Q: What is the target, and where is its site?

A: It is a glyoxalase-related protein from Alphaproteobacteria, possibly just one domain. The site spans strands and neighbouring loops.

Q: Here is the target: MQTNSALPSVAQLKAEARLLRKHSAAKGQPIPHSTALERIAHYYGFRDWNTLHARASNAPELQVGMRVEGRYLGQPFTGYVHGLAACGSNGHRRITLQFDTPVDVVQFDSFSSWRHRVSAVINADDRSPQKTSNGLPHLTVSPQA

And the starting binder: GSPENIARALALMRERDPLQRELQRLQRQVEEAFRAEDADPGSERIQQRVLRLQAQHHETADRINAINAELQAIAAQ

Backbone model:
């Protein structure tokens, strides 16, 4: 069973359970809502729904000093949140990250250009909306597993 | 490769040279801007300067990486 550190939201998990109920009823095998929730919990590797619900409800928000991982211009990193401040009125935040190991932004070349720290405006999904010319988000970030 | 591929590769390398120098200059400027931000936390002007310099660094790196990808494609011919 998968044990990925990134779980869907509680709302998404409940939507998956509703979809499972709809499909079971369409096959002539209706199941109670509680049974659908327990099956969703087992699919995600949890003993029961209450345990999955608690974990999904308590996923940590990014905070200054928190250990994080993600991708910068497509390159993986680990590091910590150096700064975090609200930005505008739409749930965006300005985040500053310090990398444990610098990230080289140049590909396929003997020349290198390293970044030890970056700042970005990230949306509520902890991603920058800007992308490289080949479609990679400039920054994605999540709590380190 | 063909003479056309050789000429194209030479033109790409000539375009890349000044971009590499610009990228290194921008890297230093971003590092200096972060140091200024550490000395004056909360300055929106310095924060905006960091974001602007980073955008220039990203754009320059993106062009260099596109050139490098094309040079690799020529070399595979």
């Amino acid at each position: 069973m998968q044990t990925n550190s990134a779980l869907p939201s509680v709302a998404q998990l409940k939507a998956e359970a509703r979809l499972l109920r709809k499909h079971s009823a369409a096959k002539g095998q209706p199941i109670p809502h509680s049974t659908a929730l327990e099956r969703i919990a087992h699919y995600y590797g949890f003993r029961d729904w209450n345990t999955l619900h608690a974990r999904a409800s308590n996923a940590p928000e990014l905070q200054v000093g928190m250990r994080v991982e993600g991708r910068y211009l497509g390159q993986p990193f680990t590091g910590y949140v150096h700064g975090l401040a609200a930005c505008g009125s739409n749930g965006h935040r300005r985040i500053t990250l310090q990398f444990d190991t610098p990230v080289d932004v140049v590909q396929f070349d003997s020349f290198s250009s390293w970044r030890h720290r970056v700042s970005a405006v990230i949306n509520a999904d902890d991603r920058s909306p800007q992308k490289t010319s080949n479609g990679l988000p400039h920054l994605t970030v999540s709590p380190q597993a | 490769g063909s003479p056309e591929n050789i000429a194209r590769a030479l033109a790409l390398m000539r375009e890349r040279d000044p971009l590499q120098r610009e990228l290194q200059r921008l890297q230093r400027q971003v590092e200096e801007a972060f140091r200024a931000e550490d000395a004056d936390p909360g300055s929106e002007r310095i924060q905006q300067r960091v974001l602007r310099l980073q955008a220039q660094h990203h754009e320059t790196a993106d062009r260099i990486n596109a050139i490098n990808a094309e040079l690799q494609a020529i070399a595979a011919q």

How do they meet?

A: Two binder helices lie across the site. All structures and outcomes here are computed predictions, not measurements.

Q: What does p.Asp38Thr do in the binder's first helix?

A: The modelled interaction gets weaker. Aspartate hydrogen-bonds to target His82 and forms a salt bridge with Arg117. Neutral threonine only grazes that arginine, so the lost charge probably matters.

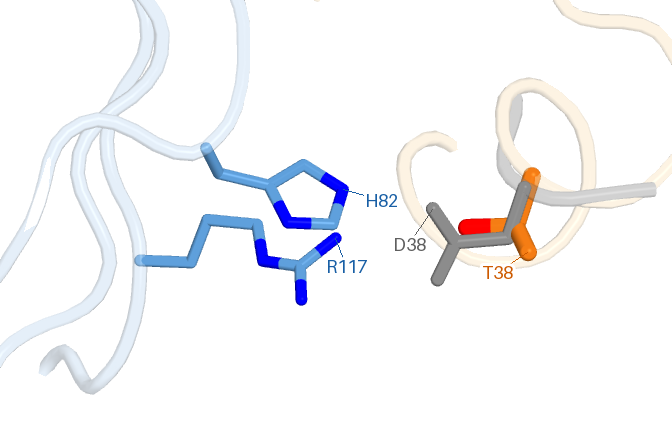
Binder p.Asp38Thr near target His82 and Arg117, with the old side chain gray, the new orange and target residues blue. Throughout, dashed lines are the polar contacts of just the one model drawn; only those that persist from model to model count as bonds in the text.

Q: And p.Gln27Gly, in the same helix?

A: It comes out ahead in the prediction and becomes the working design. Glutamine packs against and hydrogen-bonds to target Ser113 and Trp114, while glycine makes no lasting contact. Binder Leu51 gains target Ala120, but other contacts vanish, leaving the improvement unexplained.

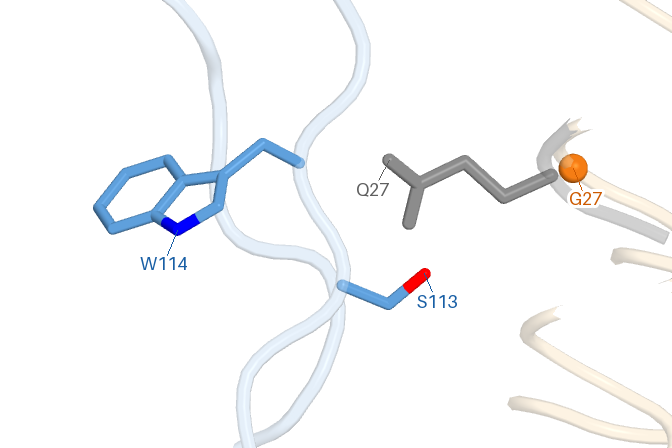
Binder p.Gln27Gly beside target Ser113 and Trp114.

Q: What about p.Asp38Pro?

A: The modelled interface deteriorates sharply. Aspartate's bridge to target Arg117 goes, and the binder cannot be placed reliably. Proline lacks the charge and may also distort the helix.

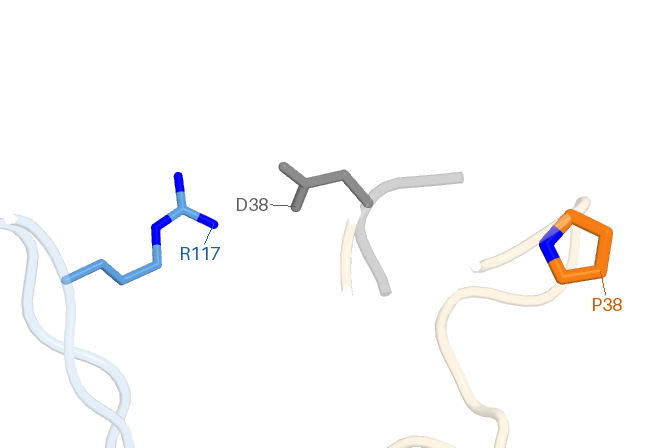
Binder p.Asp38Pro near target Arg117, with the variant overlaid on the earlier pose.

Q: How does p.Gln20Tyr fare in the first helix?

A: The prediction is about level, so glutamine stays. Both residues hydrogen-bond to target Asp109 and touch Phe111. Tyrosine also reaches target Val106, but binder Leu23 loses Phe111 and binder Asn68 loses Asp109, perhaps cancelling any gain.

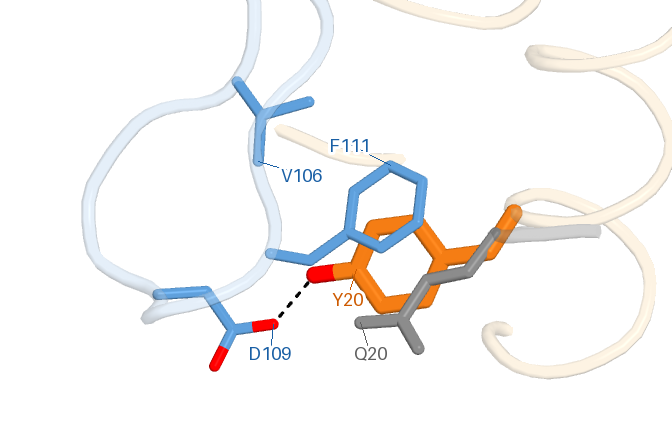
Binder p.Gln20Tyr with target Val106, Asp109 and Phe111.

Q: What happens with p.Asp62Ser, in the second helix?

A: The modelled interaction gets much weaker. Aspartate rests against target Thr132 and Ser133, hydrogen-bonding to the latter's backbone and side chain. Serine holds neither residue, probably being too short.

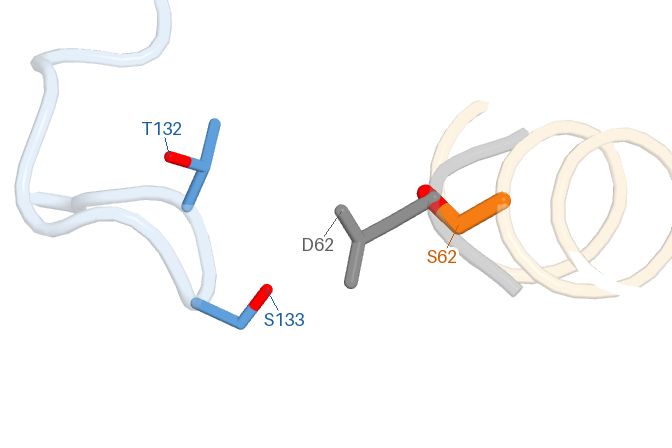
Binder p.Asp62Ser beside target Thr132 and Ser133.

Q: And p.Gln47Lys, earlier in that helix?

A: It comes out far behind in the prediction. Glutamine lies against target Arg94 and hydrogen-bonds to it, whereas lysine finds no steady partner and may be repelled. The binder shifts, and its Arg16 and Gln20 lose target Asp109.

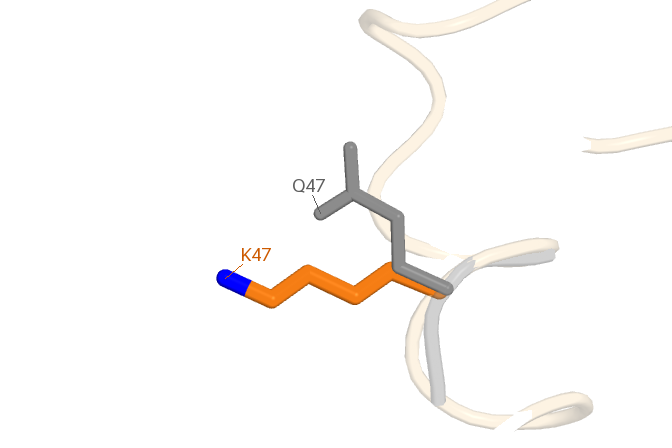
Binder p.Gln47Lys, with the old binder overlaid on the new pose and no target residue near enough to draw.

Q: What about p.Phe34Asn with p.Ala69Pro, one in each helix?

A: The modelled interface deteriorates. Phenylalanine covers target Arg117, Val118 and Ser119, while asparagine keeps only Arg117. Proline loses alanine's faint touch on target Phe108 and may strain the second helix. Either change could be responsible.

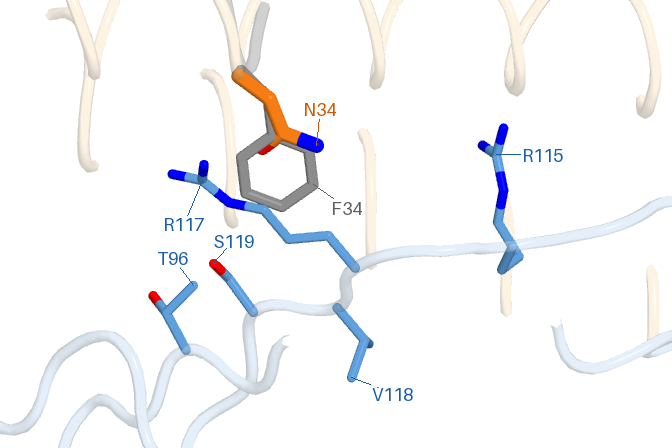
Binder p.Phe34Asn near target Arg117, Val118 and Ser119.

Q: How does p.His58Tyr do in the second helix?

A: The modelled interaction gets weaker. Histidine nestles among target Tyr72, Leu73 and His138, hydrogen-bonding to Tyr72 and His138. Tyrosine gives up Tyr72 and reaches target Thr132 and the Lys131 backbone. Binder Asp62 loses its packing, suggesting that the larger ring crowds it.

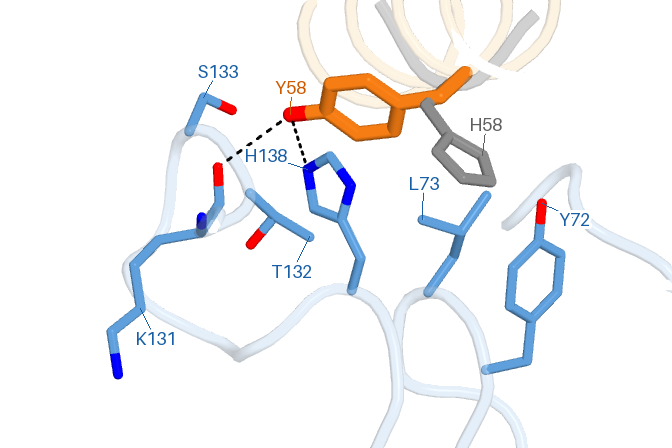
Binder p.His58Tyr among target Tyr72, Leu73, Lys131, Thr132 and His138.

Q: And p.Leu23Lys together with p.Ile64Phe?

A: The pair falls far behind in the prediction. In the first helix, leucine's contacts with target Phe111 and Ser113 give way to lysine against Val106. In the second, phenylalanine presses on that same valine, which isoleucine only brushes. Crowding or a charge on this nonpolar patch could be the cause, but the changes are not separated.

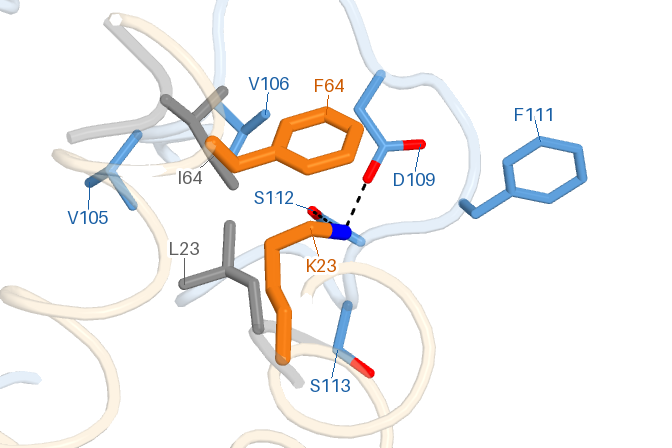
Binder p.Leu23Lys and p.Ile64Phe near target Val106, Phe111 and Ser113.

Q: What does p.Glu31Asp do in the first helix?

A: The modelled interface improves, making this the working design. Glutamate has no steady partner, whereas aspartate forms a salt bridge with target Arg115. Binder Glu37 also pairs with target Arg117, although binder Gln54 and His57 lose hydrogen bonds to Arg115. The shorter acid may position its charge better.

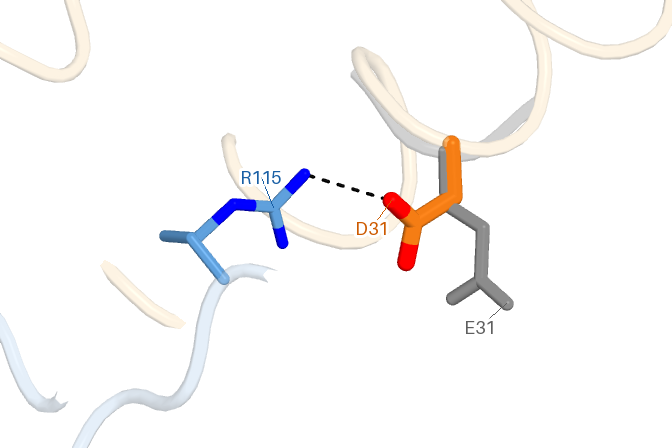
Binder p.Glu31Asp beside target Arg115.

Q: What about p.Gln24Arg with p.Ala55Leu?

A: The modelled interaction gets stronger, and both changes join the working design. In the first helix, arginine lies against target Phe111, as glutamine does. In the second, leucine reaches target Gln130, which alanine does not. Binder Leu51 gains target Val121, while binder His58 loses its hydrogen bond to target His138. Added packing may help, but neither change can be credited alone.

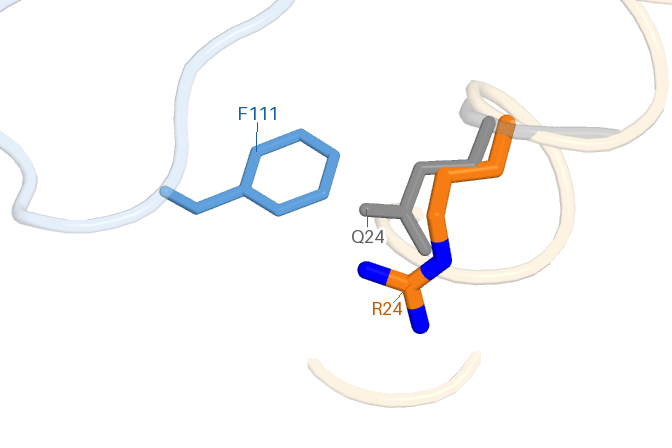
Binder p.Gln24Arg beside target Phe111.

Q: How does p.Gln20Tyr fare on this background?

A: The modelled interface is essentially unchanged, and glutamine stays. Tyrosine again keeps target Asp109 and Phe111 and adds Val106, while binder Leu23 and Asn68 lose contacts. It looks like an even trade.

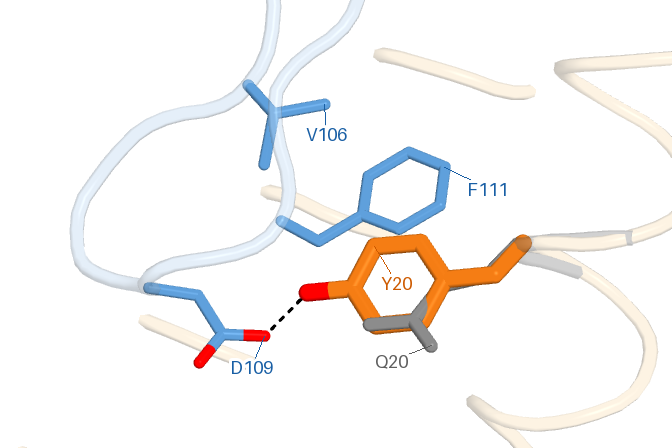
Binder p.Gln20Tyr near target Val106, Asp109 and Phe111.

Q: And p.Gln20Tyr combined with p.Glu22Arg?

A: The prediction holds about steady, so neither is kept. Tyrosine makes the same trade. Position 22, in the first helix, has no lasting target contact with either residue, which probably explains why reversing its charge adds nothing.

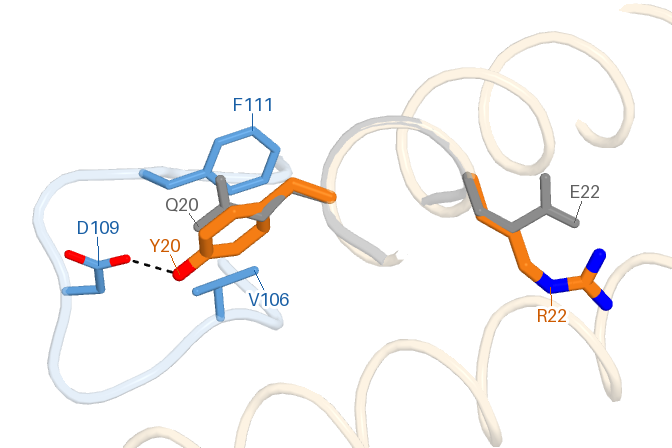
The variant with p.Gln20Tyr and p.Glu22Arg, shown with target Val106, Asp109 and Phe111.

Q: What happens with p.Arg16Phe and p.Leu55Arg?

A: Together they come out behind in the prediction. Position 16, in the first helix, swaps a salt bridge with target Asp109 for packing against Phe108 and Phe111. Position 55 loses target Gln130, and binder His58 loses its packing against target Leu73 and His138. Either change could account for the decline.

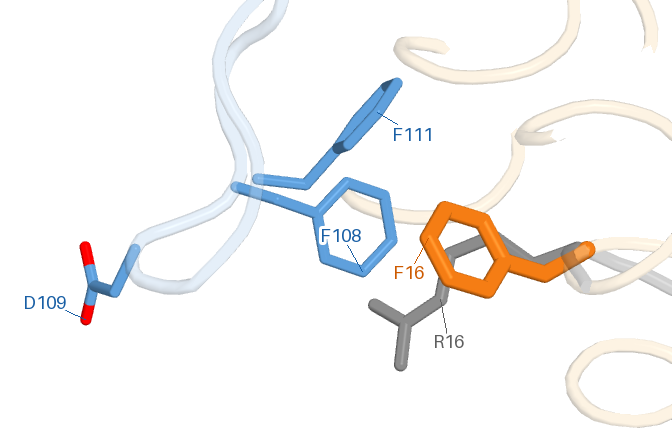
Binder p.Arg16Phe near target Phe108, Asp109 and Phe111.

Q: What about p.Leu51Glu with p.Gln54Val, in the second helix?

A: The modelled interface deteriorates greatly. Leucine sits against target Arg94, Ser119, Ala120 and Val121, whereas glutamate just skims Val121. Glutamine contacts target Val118 and hydrogen-bonds to the Ser119 backbone, which valine's side chain cannot do. The binder shifts, and its Gln47 loses Arg94. Both changes plausibly loosen the hold on this strand.

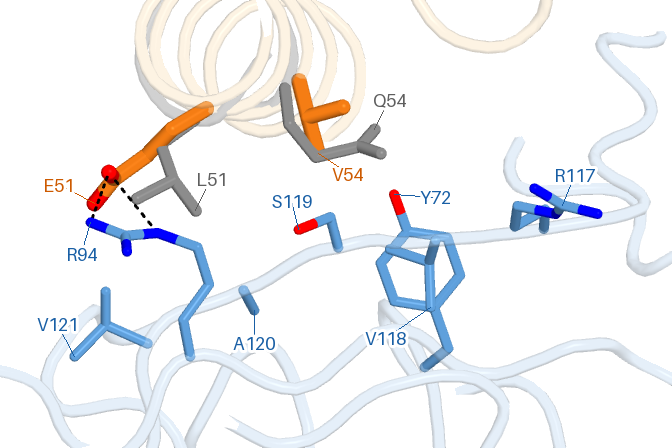
Binder p.Leu51Glu and p.Gln54Val near target Arg94, Val118, Ser119, Ala120 and Val121.

Q: And p.Leu10Arg, early in the first helix?

A: The modelled interaction stays much the same, and leucine remains. Neither residue makes a steady target contact.

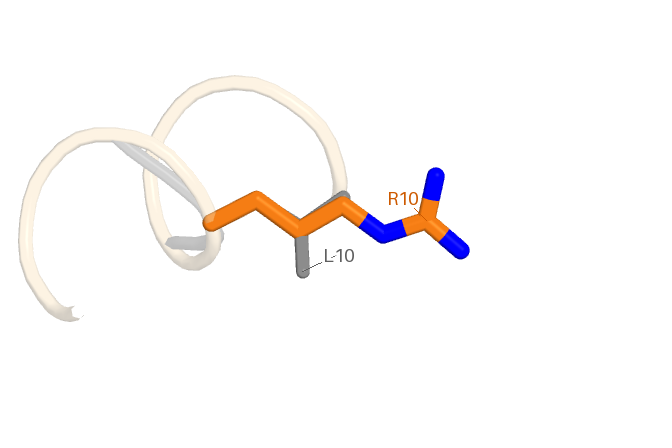
Binder p.Leu10Arg, with no target residue close enough to show.

Q: How does p.Phe34Arg do?

A: The modelled interaction gets weaker. Arginine still touches target Arg117 and hydrogen-bonds to Ser119, but loses phenylalanine's packing against Val118 and Ser119. Binder Glu37 also loses its bridge to Arg117. As with asparagine, a polar side chain seems to cover this strand less well.

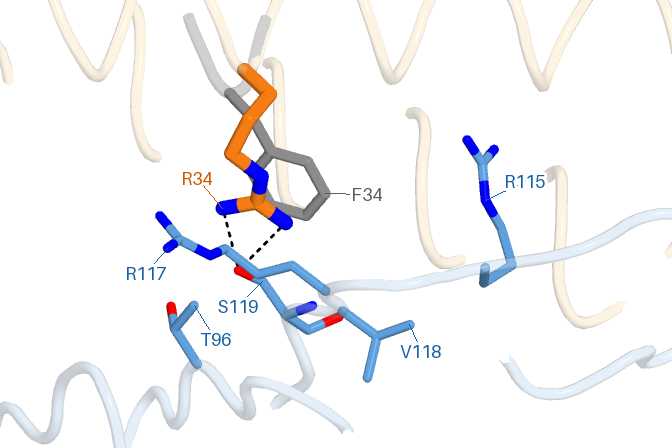
Binder p.Phe34Arg near target Arg117, Val118 and Ser119.

Q: Which design is best overall?

A: The working design with p.Gln24Arg, p.Gln27Gly, p.Glu31Asp and p.Ala55Leu. It comes out far ahead of the start in the prediction, with a confidently modelled interface.

Its sequence is: GSPENIARALALMRERDPLQRELRRLGRQVDEAFRAEDADPGSERIQQRVLRLQLQHHETADRINAINAELQAIAAQ

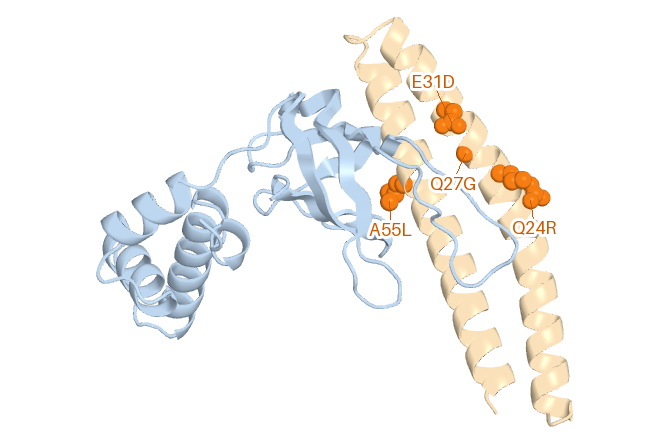
The final complex, with the target pale blue, the binder pale orange and side chains that differ from the start as orange spheres.

Q: What does this target want from a binder?

A: The predictions favor acids facing the target's arginines: binder Asp31 at Arg115, Glu37 at Arg94 and Arg117, and Asp38 at Arg117. They favor nonpolar cover over the strands from binder Phe34 and Leu51. Hydrogen bonds come from binder Gln47 to target Arg94, Gln54 to the Ser119 backbone, His58 to Tyr72 and Asp62 to Ser133.

At the target's Asp109 and Phe111 loop, the favored design has Arg16 for charge pairing, Leu23 and Arg24 for packing, and Gln20, where tyrosine does about as well. Its Leu55 meets target Gln130. Evidence for positions 16, 23, 24, 51, 54 and 55 comes only from paired changes. Glycine is preferred to glutamine at 27, while arginine at 10 or 22 adds little.

The predictions argue against removing the acids at binder positions 38 and 62, placing lysine at 47, enlarging His58 to tyrosine, making position 34 polar, or putting proline in the helices.